Variants of an antibody Fv against a four helix bundle protein

Target, a four helix bundle protein: MPAVRSYRDLKVWQHAMDLTVVVYELTRSFPRDEQYGLTSQVRRSVVSVAANIAEGYGRSTKPAYLNFLRIAQGSLKETETHLILASRLSNCDEAVVTELLSQTDERGRMLRGLIVSLEAHTSH

Starting Fv, numbered sequentially along each chain: VH: QVQLVQSGAEVKKPGASVKVSCKAFGYTYTWRRAHWVRQAPGQGLEWVGWIIPGNGNTNYAQKFQGRVTMTRDTSISTAYMELSRLRSDDTAVYYCARGRPFSWTAAIWGQGTMVTVSS VL: DIQMTQSPSSVSASVGDRVTIACRASESINGGLNWYQQRPGKAPQLLIKAADKLQSGVPSRFSGSGSGTDFTLTINSLQPEDFATYYCQQYYDYDWTFGGGTKLEIK

Predicted starting complex, target first:
């Protein structure tokens, strides 16, 4: 069978999808009055991490790819902010948020590593 | 609290098959991989493969391809590993392992199942 | 297939000593590395996740460091309960691989 080469083979995309699943699992327990507030906001931002990685991979130039990877970094920071806020508003346990922030930090390092690698292979 | 409880020790003859079970308590995440790892006496840890209980998708280490089959029954939160055409060098403790709640990186391990293959 | 090379295979040390265990990946795994402690007859126990994050309940004398391909577990001021076998494990790829192990023995 022929191998499929796509953004789905990227480790950073695969791990971003895993993070997305975890955030959805967490936010199912948020108070109902956050359904259109914090729950919606954090789900949107975490989905955007993987979505922007995939979008950048589909671009024809390295600068465009890098631009979408940096947008994914921004979406990840937004996700972190929403998770911290969820803890401060008592929507979830601080220990759970601490664990998820370890996960977002790990994805941030993966994204930075990919960006650095792409910048080091600058073509003229 | 999340706990993985494995089936009891097995003694088998060469050429037979063994099926080890791993039941999860307090764990309902069907889209997270269940891993199997074995350890022969006095040896290191060796990855056997994984299954995603939600869809039954599997991936096996090349060494076990063709001899191992991983299955699950999500109605009882149980994953299975079956190893066929057993050899004496398949004697090992077999562990199941899964990611902790809210963490993909930190694993919870079962207590292990000793499988002894001898004539 | 990501190979994990762990050294030394054994170390003999005294209570109070500082011990360092090394793990090298055959390709970059970023920080996707766990450290486990295993006592005889027991399942492995997680010590360090994500290369440098202490698992809850693990004493602060344990620390992890490294990124990319080279990783280190350090045990400061060894205690009697620390004599066990230690394994590194990469999870950067879902097809897990383990270091060969380091047996820490009392001198």
């Amino acid at each position: 069978m022929p191998a499929v080469r796509s953004y789905r083979d990227l480790k950073v995309w695969q791990h971003a999808m895993d993070l997305t699943v975890v955030v959805y699992e967490l936010t199912r327990s948020f108070p109902r009055d956050e359904q259109y507030g914090l729950t919606s906001q954090v789900r949107r931002s975490v989905v955007s991490v993987a979505a922007n990685i995939a979008e950048g991979y589909g671009r024809s130039t390295k600068p465009a790819y890098l631009n979408f990877l940096r947008i994914a970094q921004g979406s990840l920071k937004e996700t972190e902010t929403h998770l911290i806020l969820a803890s401060r508003l008592s929507n979830c346990d601080e220990a759970v948020v601490t664990e998820l922030l370890s996960q977002t930090d790990e994805r941030g390092r993966m994204l930075r590593g990919l960006i650095v690698s792409l910048e080091a292979h600058t073509s003229h | 609290q999340v706990q993985l409880v494995q089936s009891g020790a097995e003694v088998k003859k060469p050429g037979a098959s063994v099926k080890v079970s791993c039941k999860a308590f307090g764990y309902t995440y069907t889209w997270r991989r269940a891993h199997w790892v074995r350890q022969a006496p006095g040896q290191g840890l060796e990855w056997v493969g994984w299954i995603i209980p939600g869809n039954g998708n599997t991936n096996y280490a090349q060494k076990f391809q063709g001899r191992v089959t991983m299955t699950r029954d999500t109605s009882i939160s149980t994953a299975y590993m079956e190893l066929s055409r057993l050899r004496s060098d398949d004697t090992a403790v077999y562990y199941c392992a899964r990611g902790r709640p809210f963490s993909w990186t930190a694993a919870i391990w079962g207590q292990g199942t000793m499988v002894t293959v001898s004539s | 297939d990501i190979q994990m090379t762990q050294s030394p295979s054994s170390v003999s040390a005294s209570v109070g000593d500082r011990v360092t265990i090394a793990c090298r990946a055959s390709e970059s795994i970023n920080g996707g590395l766990n450290w486990y402690q295993q006592r005889p007859g027991k399942a492995p126990q997680l010590l360090i996740k994500a290369a440098d994050k202490l698992q809850s309940g693990v004493p602060s004398r344990f620390s992890g460091s490294g990124s990319g391909t080279d990783f280190t577990l350090t045990i400061n001021s060894l205690q009697p309960e620390d004599f066990a076998t230690y394994y590194c494990q990469q999870y950067y790829d879902y097809d897990w691989t383990f270091g060969g192990g380091t047996k820490l023995e009392i001198k």

All structures and effects on binding described here came from computation, and none was measured experimentally.

1. Light-chain K53Y, in CDR-L2, came out ahead of the starting design in the prediction. K53 had formed a salt bridge with target D105 but lay near the like charge of target R109. The tyrosine rested against target S102, and light-chain K49 gained a hydrogen bond to that serine. Relief of repulsion may have outweighed the lost ion pair. This design became the template.

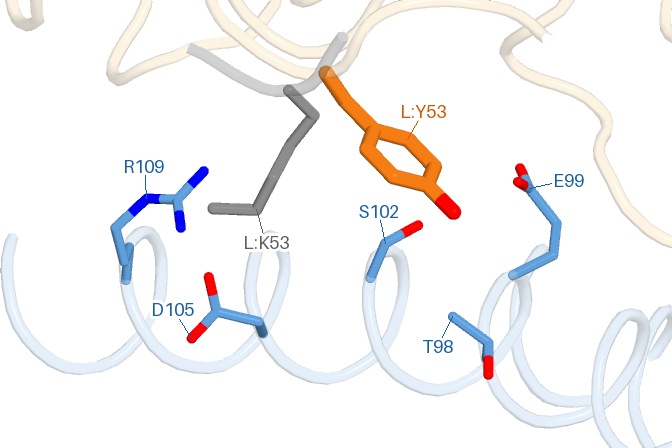
Light-chain K53Y, with the old side chain in gray, the new one in orange, and target residues including S102, D105 and R109 in blue. In every panel, a dashed line is a polar contact in that particular model; some don't hold up in repeat predictions, and the text doesn't count them.

2. Heavy-chain W31G, in CDR-H1, was disfavored by the calculation. The tryptophan had made no persistent contact with the target, and the glycine only grazed target V21, so the contacts did not explain the decline. The template was retained.

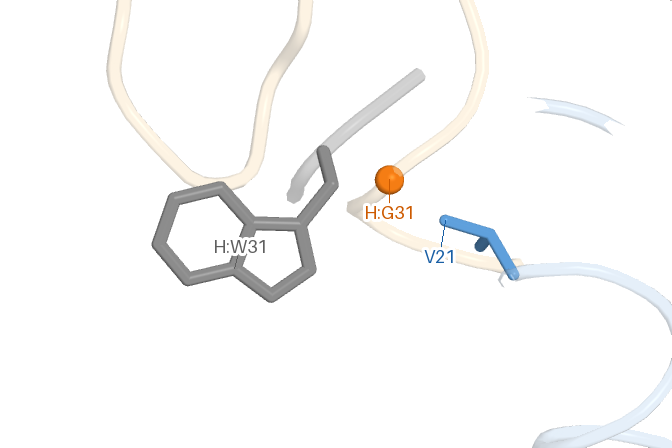
Heavy-chain W31G beside target V21.

3. With light-chain Y92E, in CDR-L3, predicted affinity was much lower than for the template. Y92 had packed against target K11 and M110, with a backbone hydrogen bond to target H15. The edited design could not be placed reliably on the target. A charged carboxylate was probably a poor substitute for a ring lying against methionine and the aliphatic part of lysine.

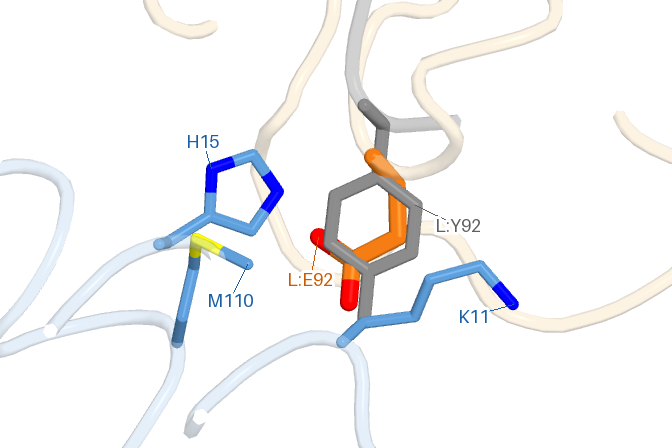
Light-chain Y92E with target K11, H15 and M110.

4. Heavy-chain W31G combined with light-chain G31Y, in CDR-L1, was strongly favored by the calculation. Heavy-chain position 31 made no lasting contact before or after. Light-chain G31 had only brushed target E106, whereas the tyrosine packed against target R109. That arginine also gained a salt bridge with light-chain D52 and a hydrogen bond to the backbone of light-chain A50, while light-chain K49 paired with target E106. Because W31G alone had been disfavored, the gain probably arose from G31Y, although that edit was not tested alone. Both edits entered the template.

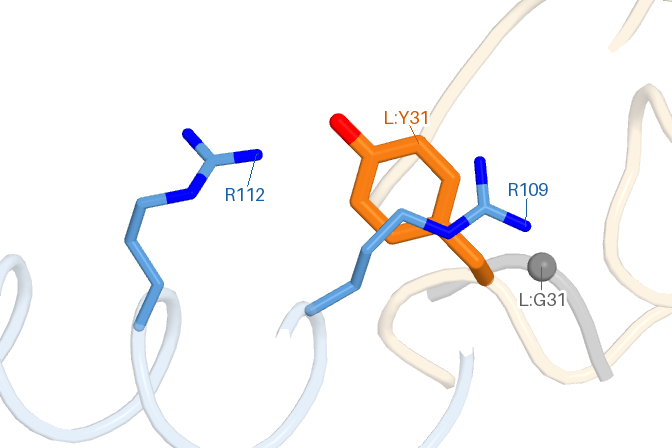
Light-chain G31Y with target R109 and R112.

5. Light-chain Y92M gave a far poorer predicted binder than the new template. Methionine preserved the packing against target K11 and M110 and the backbone hydrogen bond to target H15, so the local contacts did not account for the drop. Losses elsewhere included the contact of light-chain Y94 with H15. Together with Y92E, this suggested that the rigid aromatic ring helped to seat CDR-L3.

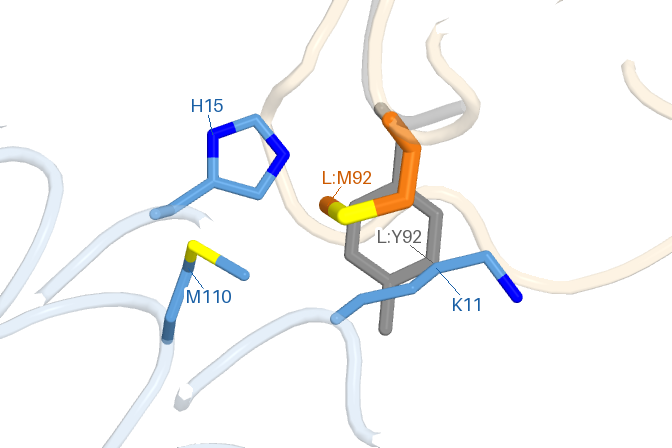
Light-chain Y92M with target K11, H15 and M110.

6. Light-chain Y31D came out far behind the template in the prediction. Aspartate still packed against target R109 and added a salt bridge to it, but brought a negative charge close to target E106. Light-chain N30 lost its hydrogen bonds to the target backbone at R109 and M110, and light-chain K49 lost its pairing with E106. Repulsion and the disturbed neighboring bonds apparently cost more than the new ion pair returned.

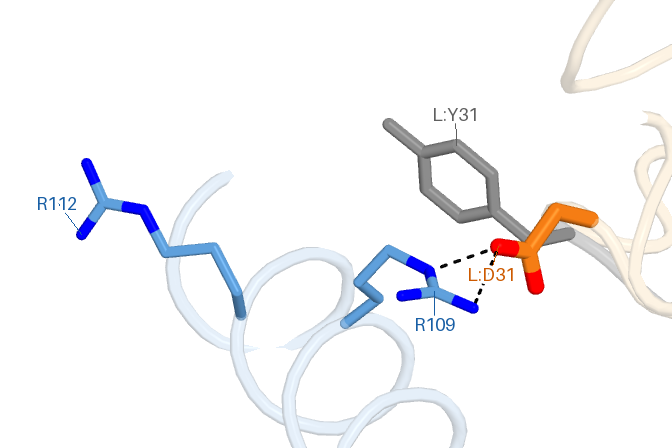
Light-chain Y31D with target R109 and R112.

7. Light-chain Y53K, which restored the starting residue, lowered predicted affinity. In this template, Y53 had packed against target S102 and D105 and hydrogen-bonded to the latter. Lysine recovered the salt bridge with D105 but again approached target R109, and light-chain K49 lost its bonds to target S102 and E106. As in design 1, a neutral ring appeared to suit this patch of mixed charge better than a cation, and Y53 was kept.

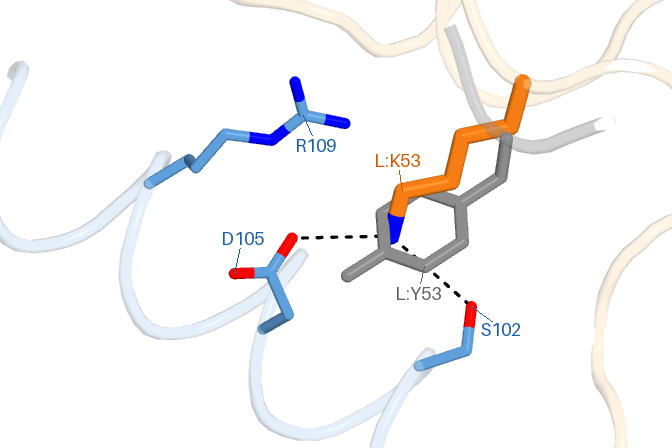
Light-chain Y53K with target S102, D105 and R109.

8. The calculation strongly disfavored heavy-chain R33N, in CDR-H1. In the template, R33 formed a salt bridge with target D18, whereas the shorter, neutral asparagine made no consistent contact. Heavy-chain W104 also lost its packing against target V21, and light-chain N30 and K49 each lost a polar interaction. Engaging D18 from this position probably depended on the reach and charge of arginine.

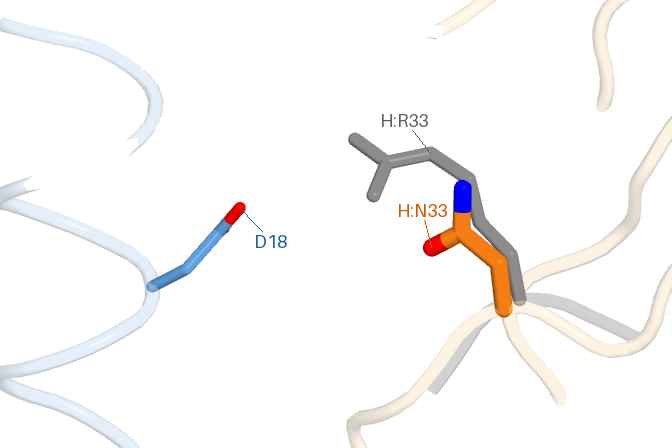
Heavy-chain R33N beside target D18.

9. Light-chain K49Y, a framework edit, produced a poorer predicted binder than the template. The lysine had formed salt bridges with target E99 and E106 and a hydrogen bond with target S102. Tyrosine hydrogen-bonded to S102 and packed against it, but offered no charge to either glutamate. This acidic stretch of helix seemed better served by a cation.

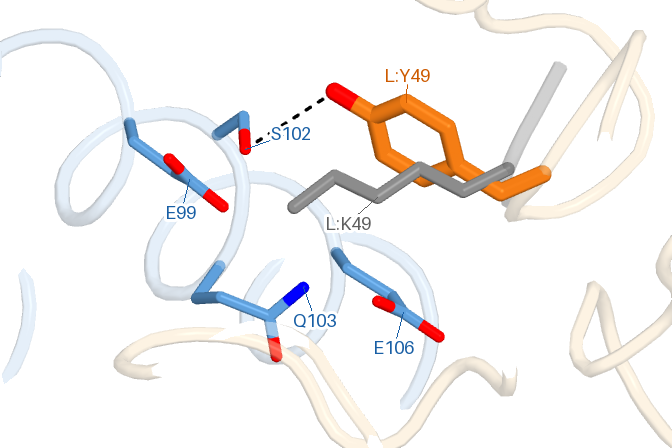
Light-chain K49Y with target E99, S102, Q103 and E106.

10. Light-chain Y31S left predicted affinity essentially unchanged. Serine lay against target R109, as tyrosine had, and added a hydrogen bond to it. The bonds from light-chain N30 to target M110 and from light-chain K49 to target E106 were lost, as in design 6, so those losses alone were unlikely to explain the cost of aspartate. An uncharged side chain contacting R109 appeared sufficient, with or without a ring. The template kept Y31.

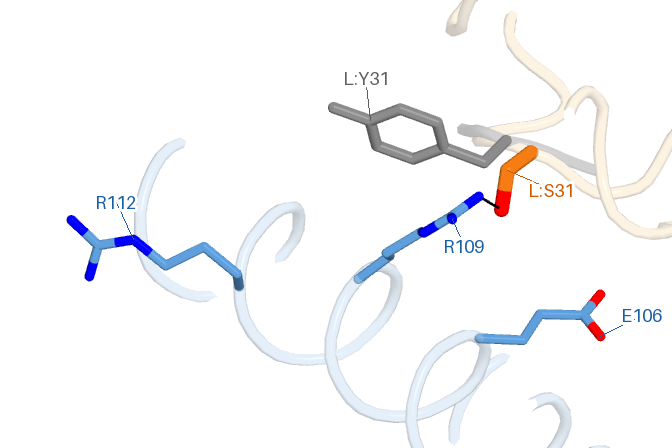
Light-chain Y31S with target E106, R109 and R112.

11. Heavy-chain R100Q and S103E, made together in CDR-H3, fell far behind the template in the prediction. Both original residues had engaged target E99, R100 through a salt bridge and S103 through a hydrogen bond and packing. No dependable binding mode was obtained for the design. Removing a cation and adding an anion near E99 plausibly turned attraction into repulsion, but the effects of the two edits could not be separated.

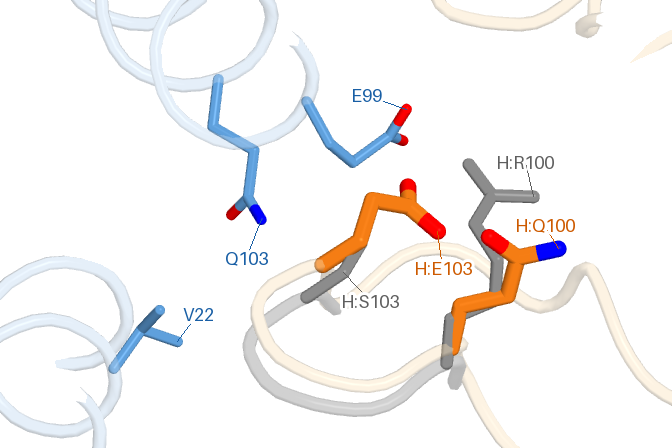
Heavy-chain R100Q and S103E with target V22, E99 and Q103.

12. Predicted affinity was much lower after light-chain Y94I, in CDR-L3. In the template, Y94 lay along target Q14, H15 and D18, hydrogen-bonding to D18 and to the backbone of Q14. The position of the edited Fv on the target was uncertain. Isoleucine lacks both the flat ring and the hydroxyl group, and presumably could not reproduce this mixture of packing and polar contact.

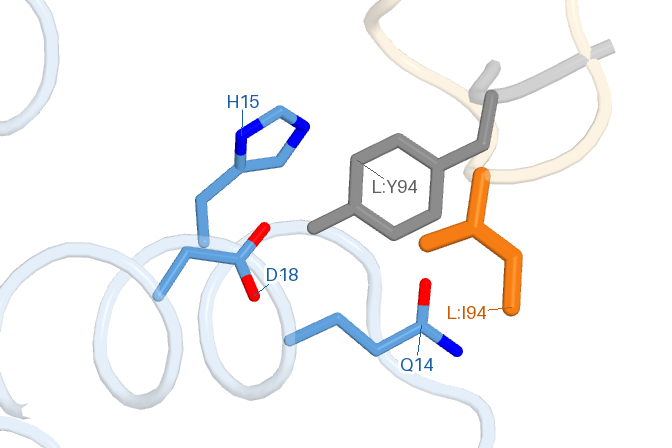
Light-chain Y94I with target Q14, H15 and D18.

13. Heavy-chain F102P, in CDR-H3, was heavily disfavored by the calculation. F102 had packed against target E25, L26 and V96, spanning two helices, while its backbone hydrogen-bonded to target Q103. The proline design yielded no trustworthy model of the complex. Proline offers less nonpolar surface, lacks a backbone NH and restricts loop shape, any of which could have contributed. The template was retained.

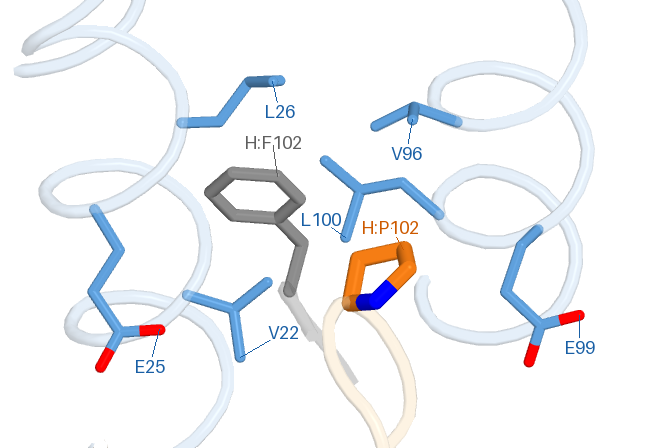
Heavy-chain F102P with target residues including E25, L26 and V96.

14. Heavy-chain R32L, in CDR-H1, gave a better predicted binder than the template. A salt bridge with target E25 was exchanged for packing against target D18 and V22. Heavy-chain Y29, F102 and W104 gained contacts with target V22, E99 and L19, respectively, although heavy-chain S103 released E99 and W104 lost touch with target V21. Leucine probably complemented the nonpolar surface around V22 better than arginine had. The edit was carried into the template.

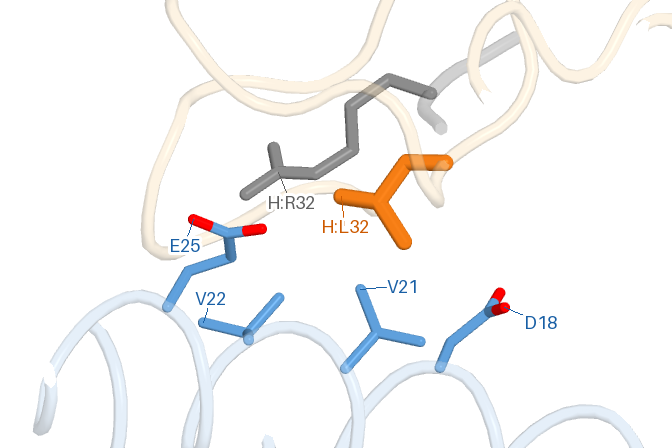
Heavy-chain R32L with target D18, V21, V22 and E25.

Design 14 was the best predicted binder overall, far ahead of the starting Fv and with a confidently modelled interface. It carried heavy-chain W31G and R32L and light-chain G31Y and K53Y.

Its sequence was: VH: QVQLVQSGAEVKKPGASVKVSCKAFGYTYTGLRAHWVRQAPGQGLEWVGWIIPGNGNTNYAQKFQGRVTMTRDTSISTAYMELSRLRSDDTAVYYCARGRPFSWTAAIWGQGTMVTVSS VL: DIQMTQSPSSVSASVGDRVTIACRASESINYGLNWYQQRPGKAPQLLIKAADYLQSGVPSRFSGSGSGTDFTLTINSLQPEDFATYYCQQYYDYDWTFGGGTKLEIK

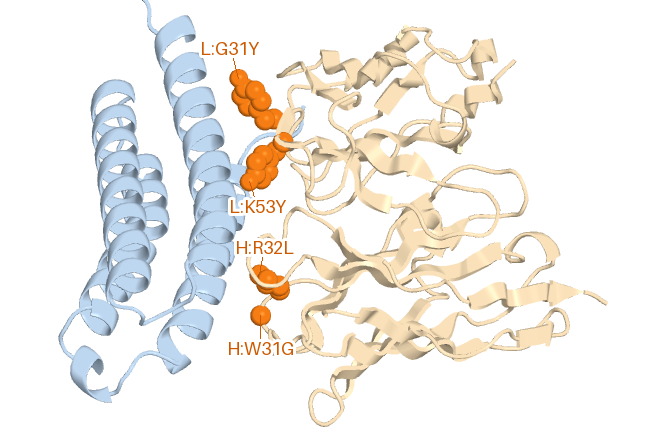
The whole final complex, with the target in pale blue, the Fv in pale orange and the side chains that differ from the start as orange spheres.

Against this target, the predictions favored nonpolar packing flanked by matched charges. Heavy-chain L32, F102 and W104 covered the hydrophobic surface of target L19, V22, L26, V96 and L100, although W104 itself was never varied. Cations were preferred at heavy-chain 33, facing target D18, and at light-chain 49, near target E99 and E106. Heavy-chain R100 and S103 were supported only as a pair. On the light chain, the calculation favored tyrosines at 92 and 94 along the target helix from K11 to D18, tyrosine over lysine at 53, and an uncharged partner for target R109, tyrosine or serine, at 31. It disfavored replacing the aromatic rings at light-chain 92 and 94, placing proline at heavy-chain 102, and forming a salt bridge with a side chain that also lay beside a like charge.